The target was ribonuclease H from Toxicofera, possibly a single domain of the protein.

Target sequence: MERVVAAQLQAFLVDTDFLDPAQSGFRPGHGTETALVALINDLRQELDKGSVSLLVLLDLSVAFDTVDHSILLGHLAEMGLRGTVLQWLRSFLEGHSQMVSLGDTCSAPQPLSCGVPQGSVLSPMLFNIYMKLLGEIIRSFGVRCHLYTDDVQLCHSFPPVTKEAIQVLNWCLATVLDCMRANKLKLNPDKTEVLLVSRRAEQGIGLQPVLDRAALPLKTQVYSLWVLLDSSLSLELQVSAVARGAFAQLRLVC

Starting minibinder sequence: SSTYDLFQEFLREIIADPRTSPALRARARALLAEVERADRNGASWDELMVNYHEVKSIFRAAN

Predicted complex (target, then binder):
């Protein structure tokens, strides 16, 4: 039954083009390499235009066991799922919740429940549905995003010397924070990083991204999807770090 | 709401700034009242986006 429902749900998501185009980690045909290539291509195109880009790497404490079932079922209904498939998914989520709450013999109500089962073929698709609204929110501000599993990256690119761009980004970040709270997902502002991508370092002067009232310092290097990125998009630092990691592994084997 | 807090702070700054034209100040006051109402009543996503575009319009007119 689960495999039949998963196949039907996947076909429905494909047919309606529902999945967020920025979501990579749980989509067929998308992986770490595809997400990294898309990110670098976007940043390089903007750099070639002479734009300044701010790459915001949000730190989300999202685990499959924190997904709110009521919110998820609401999203499923809004996308047009009805009838037997929706009822089966409700029972599937309730079954997982009861297993997690073994010491609590509550007859169920509801409350519950949170979490999607690890190891289920459905759980990655359900997580993508849960996170779909985030991509729509970010793009509504004219901000680009890239989503890979629970890694959320915002990319805002603009001509130098524009006051509006940082204000728009800061309103976007405040709305992302509100969205995370409403969906019972936790942001970690002190682990959030911002990379400045620009031809000249002084193009970052006066740019102050803010998340939850905290100024986010502009960095010249960050890790994204296991790759070291810098302000000039030099991949030499990434090649050196991978080479050192590969030598360490070869020494252990040998 | 963190978003509505920022909208209200920005609109209050526009209202208080003596350089703001009387027409723009009146727009900012009207929008602040609507933003405060929406924040109290738990605005929908659609209401948030309408308010965002109005706040952005005031930002552009002030700059």
């Amino acid at each position: 039954m689960e495999r039949v429902v998963a196949a039907q749900l996947q076909a429905f998501l494909v047919d309606t083009d529902f999945l967020d185009p920025a979501q990579s980690g749980f989509r067929p045909g998308h992986g770490t390499e595809t997400a990294l290539v898309a990110l670098i291509n976007d940043l390089r195109q903007e750099l070639d235009k002479g734009s300044v880009s701010l790459l915001v790497l949000l730190d989300l404490s999202v685990a499959f066991d924190t997904v709110d079932h009521s919110i998820l079922l609401g999203h499923l209904a809004e996308m047009g799922l009805r009838g037997t498939v929706l009822q089966w998914l409700r029972s599937f989520l309730e079954g997982h919740s009861q297993m997690v709450s073994l010491g609590d013999t509550c007859s169920a109500p509801q409350p519950l429940s949170c979490g999607v089962p690890q190891g289920s073929v459905l759980s990655p698709m359900l997580f993508n549905i849960y996170m779909k609204l985030l991509g729509e929110i970010i793009r509504s501000f004219g901000v680009r995003c890239h989503l890979y599993t629970d890694d959320v990256q915002l990319c805002h690119s603009f001509p130098p010397v524009t006051k509006e761009a940082i204000q728009v980004l800061n309103w976007c970040l405040a709305t992302v924070l509100d969205c995370m709270r409403a969906n019972k997902l936790k942001l970690n502002p002190d682990k959030t990083e911002v990379l400045l991508v620009s031809r000249r370092a002084e193009q970052g002067i006066g740019l102050q991204p803010v998340l939850d009232r905290a100024a986010l310092p502009l960095k010249t290097q960050v890790y994204s999807l296991w790759v070291l990125l810098d302000s000039s998009l030099s991949l030499e630092l990434q090649v050196s770090a991978v080479a050192r990691g590969a030598f360490a592994q070869l020494r252990l084997v040998c | 709401s963190s978003t509505y807090d920022l909208f209200q702070e920005f609109l209050r700054e526009i209202i208080a700034d003596p350089r703001t034209s009387p027409a723009l100040r009146a727009r900012a006051r009207a929008l602040l009242a609507e933003v405060e109402r929406a924040d109290r009543n738990g605005a929908s996503w659609d209401e948030l986006m309408v308010n965002y575009h109005e706040v952005k319009s005031i930002f552009r007119a002030a700059n």

Nothing here was measured experimentally; all structures and effects on binding are computational predictions.

## Variant 1: Ser2Ala

With Ser2Ala applied, contact with the target was predicted to strengthen. Ser2, in the binder's first helix, had rested against target Ala174 and hydrogen-bonded to target Asp178 and Arg181. Alanine gave up the side-chain hydrogen bonds but kept the packing and a backbone hydrogen bond to Asp178. The hydroxyl was apparently dispensable, and alanine's preference for helices may have helped. This variant became the parent for the next mutations.

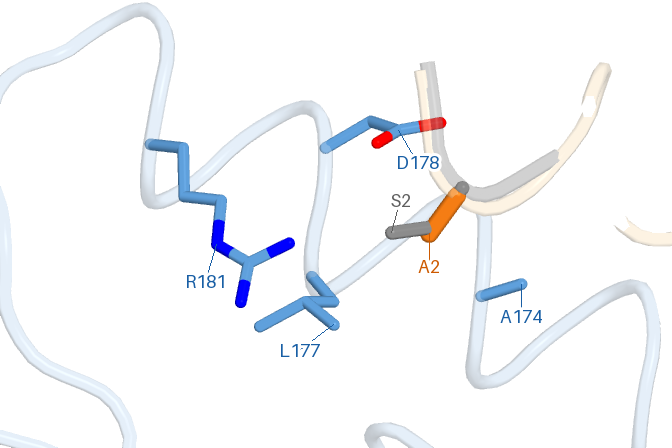
Ser2Ala, with the old side chain in gray, the new one in orange, and target Ala174, Leu177, Asp178 and Arg181 in blue. In every panel, a dashed line is a polar contact in that particular model; the discussion ignores those that don't recur across predictions.

## Variant 2: Arg60Lys

Engagement of the target by the Arg60Lys variant was predicted to wane sharply. Arg60, in the binder's third helix, had packed against target Glu164 and formed a salt bridge with it. With lysine, the binder could not be placed reliably. Since both residues are positive, arginine's reach or its broad guanidinium group may have mattered more than charge alone. The parent was kept.

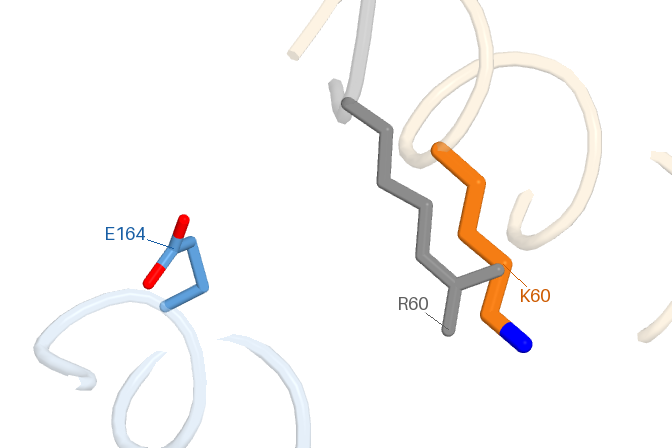
Arg60Lys beside target Glu164.

## Variant 3: Asp5Tyr

The binder bearing Asp5Tyr outperformed the parent in the predictions. Asp5, in the first helix, had only grazed target Arg213, whereas tyrosine packed against it. An aromatic ring offers arginine a broad surface to lie on, which may have outweighed the accompanying loss of the salt bridge between binder Glu9 and Arg213. The mutation was carried forward.

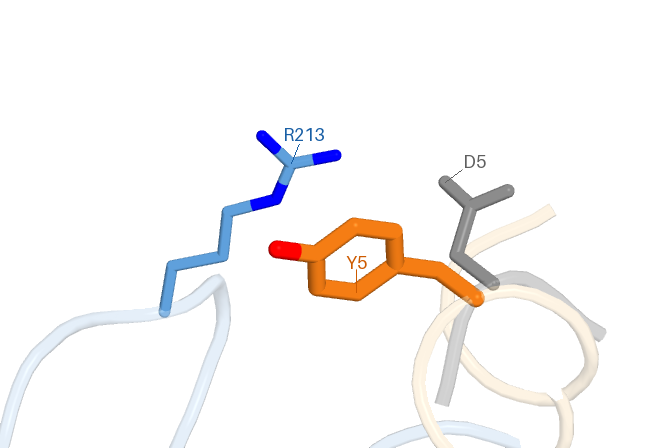
Asp5Tyr beside target Arg213.

## Variant 4: Leu6Phe/Arg60Met

When Leu6Phe/Arg60Met was applied, modelled binding weakened greatly. In the parent, Leu6 of the first helix lay against target Trp171, and Arg60 paired with target Glu164. The variant had no dependable binding arrangement. Phenylalanine might have crowded the tryptophan, and methionine cannot form a salt bridge, but the two effects could not be separated. Neither mutation was kept.

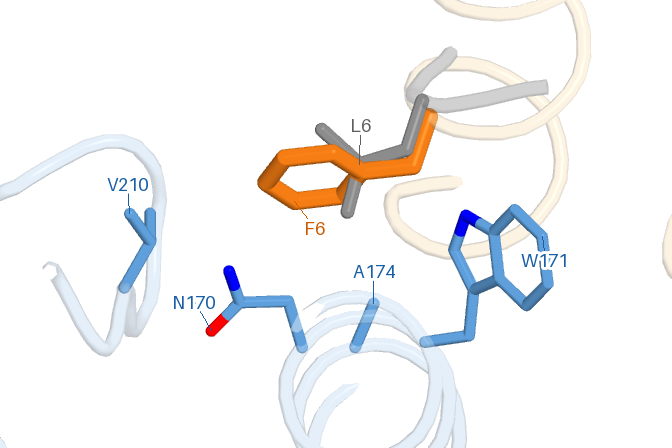
Leu6Phe among target Asn170, Trp171, Ala174 and Val210.

## Variant 5: Ala2Trp

Predicted engagement by the Ala2Trp variant fell steeply. Binder Ala2 had sat against target Ala174, close enough for its backbone to bond to target Asp178. With tryptophan, the binder's position became uncertain, plausibly because so large a ring could not fit where the chains approached this closely. Alanine stayed.

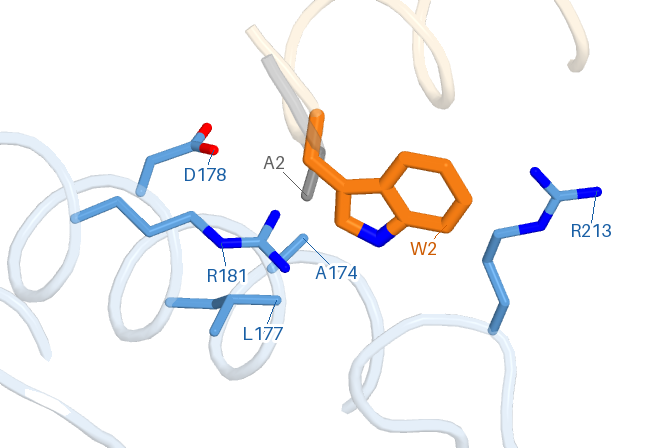
Ala2Trp with target Ala174, Leu177, Asp178, Arg181 and Arg213.

## Variant 6: Tyr5Leu/Arg60Asp

The binder bearing Tyr5Leu/Arg60Asp was predicted to underperform the parent. Neither new residue held a steady contact, so the packing on target Arg213 and the salt bridge to target Glu164 both disappeared. Elsewhere, binder Thr3 and Leu48 gained packing on target Thr175, binder Lys56 shifted from target Glu164 to Val168, and binder Phe59 left target Lys163. Losing the ring or placing an acid near Glu164 could each have hurt, and the pair was discarded.

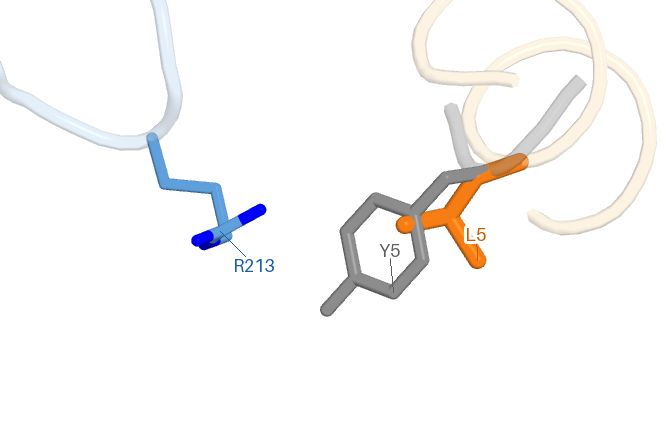
Tyr5Leu beside target Arg213.

## Variant 7: Leu48Lys

With Leu48Lys in place, the hold on the target was expected to weaken severely. Leu48, in the third helix, had made only glancing contact with target Phe141 and Thr175, yet the lysine variant gave no trustworthy complex. Those light contacts hardly explain the loss, although a charge may have been costly in partly nonpolar surroundings. Leucine was retained.

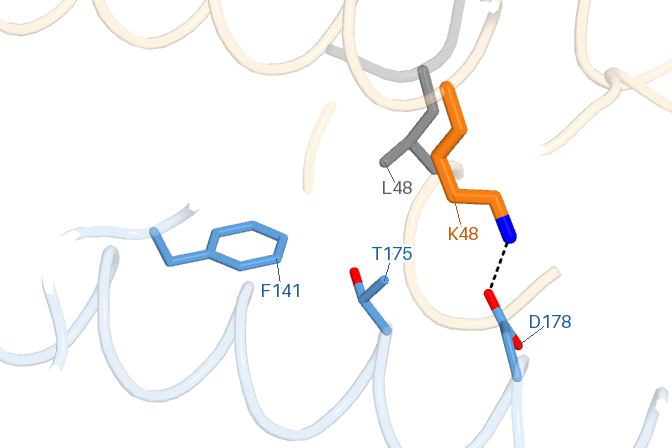
Leu48Lys near target Phe141, Thr175 and Asp178.

## Variant 8: Ala2Gly

Computed engagement by the Ala2Gly variant dropped sharply. Glycine removed the methyl group that had met target Ala174, and the binder no longer had a well-defined placement. Glycine's flexibility may also have loosened the helix end that bonded to target Asp178. Taken with serine and tryptophan, this suggested a need for a small, helix-favoring side chain, and Ala2 remained.

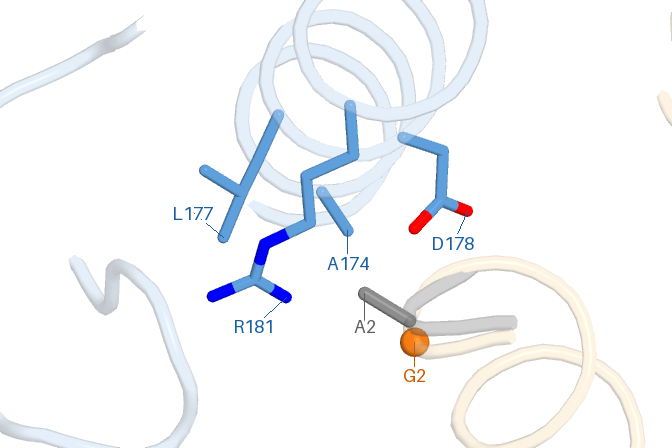
Ala2Gly with target Ala174, Leu177, Asp178 and Arg181.

## Variant 9: Val55Tyr

The binder bearing Val55Tyr fell far short of the parent in the predictions. Val55, in the third helix, had been one of several binder side chains gathered around target Trp171. No reliable complex emerged with tyrosine, perhaps because its long ring overfilled a space suited to compact valine. The parent was unchanged.

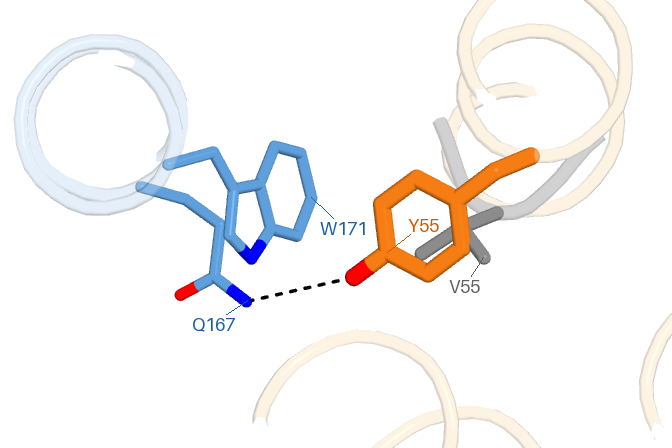
Val55Tyr beside target Gln167 and Trp171.

## Variant 10: Val50Arg/Phe59Leu

When Val50Arg/Phe59Leu was applied to the third helix, predicted binding strengthened. Binder position 50 had no lasting target contact before or after. Phe59 had touched target Lys163, Glu164 and Gln167 in the parent, while leucine touched Glu164, Gln167 and Trp171. Binder Lys56 and Arg60 both stopped packing on Glu164.

Leucine may have fitted better beside the tryptophan, but an indirect effect of Arg50 could not be excluded, since neither mutation was tried alone. Both entered the new parent.

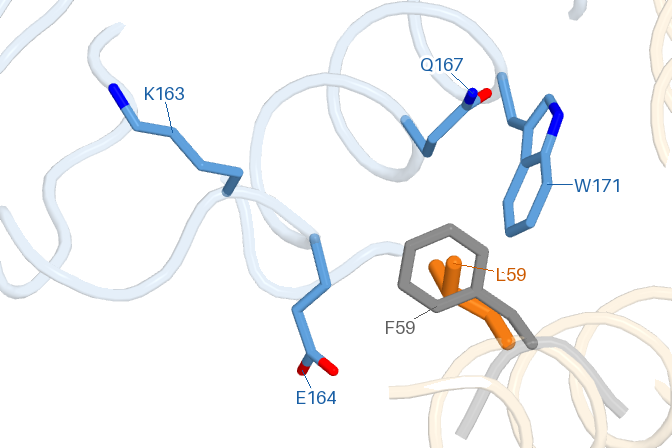
Phe59Leu with target Lys163, Glu164, Gln167 and Trp171.

## Variant 11: Trp45Val/Val55Leu

Engagement by the Trp45Val/Val55Leu variant was predicted to diminish greatly. In the third helix, Trp45 had covered target Ile137 and Ser140, and Val55 had met target Trp171. The variant could not be positioned with confidence. Lost surface at position 45, crowding at position 55, or both could have been responsible, and neither change was adopted.

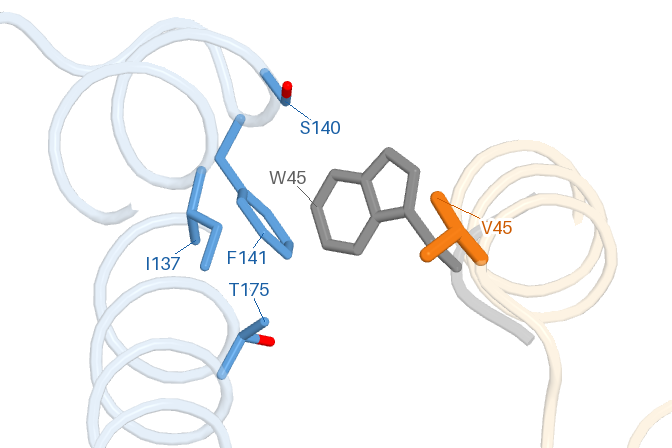
Trp45Val, overlaid on the parent's pose, with target Ile137, Ser140, Phe141 and Thr175.

## Variant 12: Met49Asn

The binder bearing Met49Asn was computed to underperform the parent by a wide margin. Met49, in the third helix, had packed against target Ser140, which asparagine scarcely reached. Asparagine is also polar and a poor helix former, so the cost may have come from its chemistry more than from that one contact. Methionine was kept.

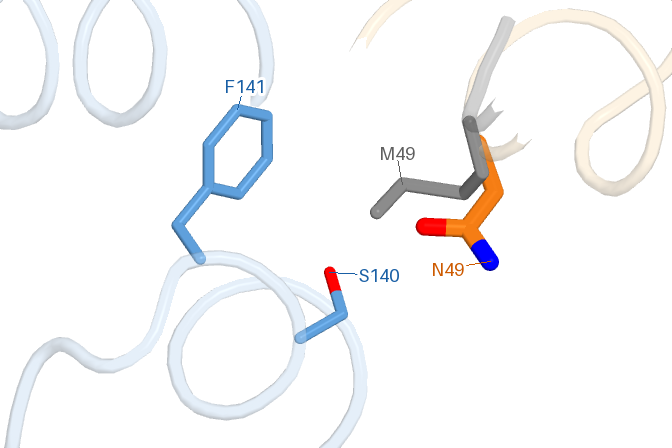
Met49Asn beside target Ser140 and Phe141.

## Variant 13: Phe10Ile

With Phe10Ile applied, binding was expected to persist essentially unchanged. Phe10, in the first helix, had leaned on target Trp171, whereas isoleucine only brushed it. Binder Lys56 meanwhile gained packing on target Val168. Either that compensated, or the ring had contributed little beyond what another hydrophobic side chain could supply. With no clear gain, the parent stood.

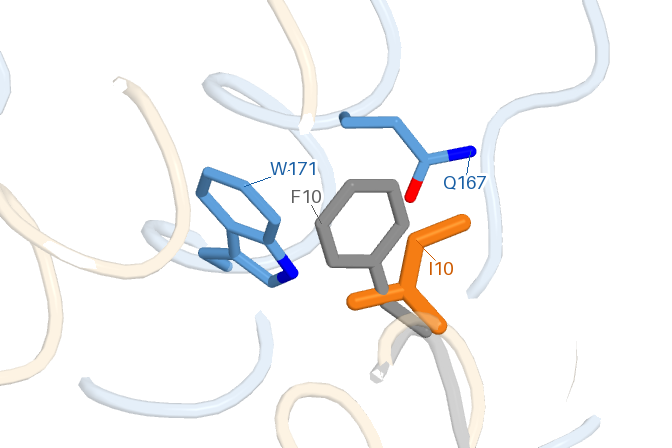
Phe10Ile near target Gln167 and Trp171.

## Variant 14: Met49Leu

Predicted engagement by the Met49Leu variant stayed about level with the parent's. Leucine made only marginal contact with target Ser140, while binder Trp45 and Leu48 picked up packing on target Thr175. Asparagine had given up the same Ser140 packing and fared far worse, which suggested that a nonpolar, helix-friendly residue mattered more than the contact itself. The mutation was not carried forward.

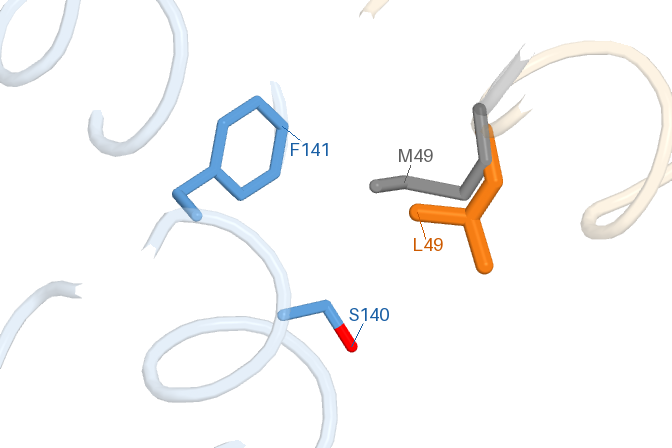
Met49Leu beside target Ser140 and Phe141.

## Variant 15: Val55Tyr

The binder bearing Val55Tyr, this time alongside Arg50 and Leu59, was predicted to perform far below the parent. Replacing the valine that lay against target Trp171 again left the complex poorly defined. If crowding was the cause, the smaller residue one helical turn away at binder position 59 had not relieved it. Valine stayed.

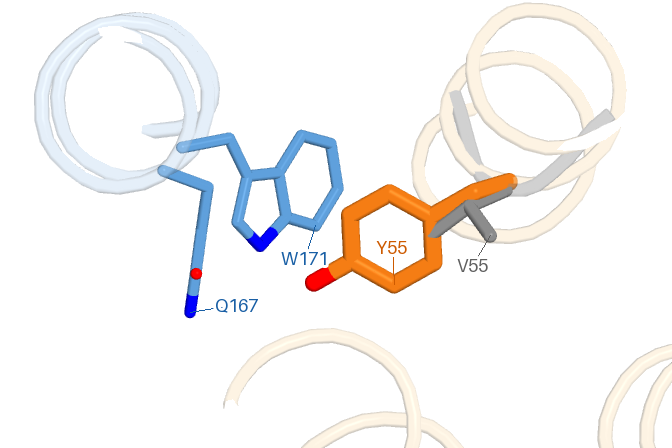
Val55Tyr, overlaid on the parent's pose, with target Gln167 and Trp171.

## The final design and the target's preferences

The best design was variant 10, which carried Ser2Ala/Asp5Tyr/Val50Arg/Phe59Leu. It ranked far above the start in the predictions, and its interface was modelled with confidence.

Final sequence: SATYYLFQEFLREIIADPRTSPALRARARALLAEVERADRNGASWDELMRNYHEVKSILRAAN

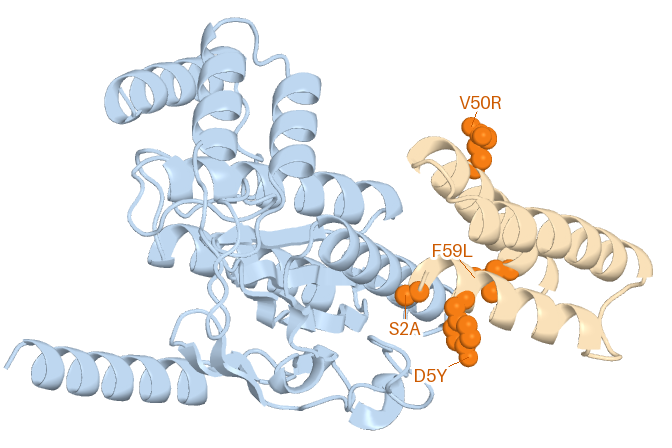
The final complex, with the target in pale blue, the binder in pale orange and the side chains that differ from the start as orange spheres.

The modelled interface centered on target Trp171, surrounded by binder Leu6, Phe7, Phe10, Tyr52, Val55 and Leu59. The predictions favored hydrophobic side chains here, with compact valine at position 55 and some latitude at position 10. Nearby, binder Tyr52 also met target Phe141, binder Trp45 covered target Ile137 and Ser140, and binder position 49 accepted methionine or leucine.

At the binder's N terminus, Ser1, Thr3 and the backbone of Ala2 hydrogen-bonded to target Asp178, with Thr3 also bonding to target Ala174 and Thr175. The predictions favored alanine at position 2 and, at position 5, a tyrosine that both packed against target Arg213 and hydrogen-bonded to it.

The predictions argued against tryptophan or glycine at binder position 2, lysine at 48, asparagine at 49 and tyrosine at 55. They also favored keeping Arg60, since every variant that replaced it fared worse, although only lysine was tried alone and Arg60 was not among the final design's interface contacts.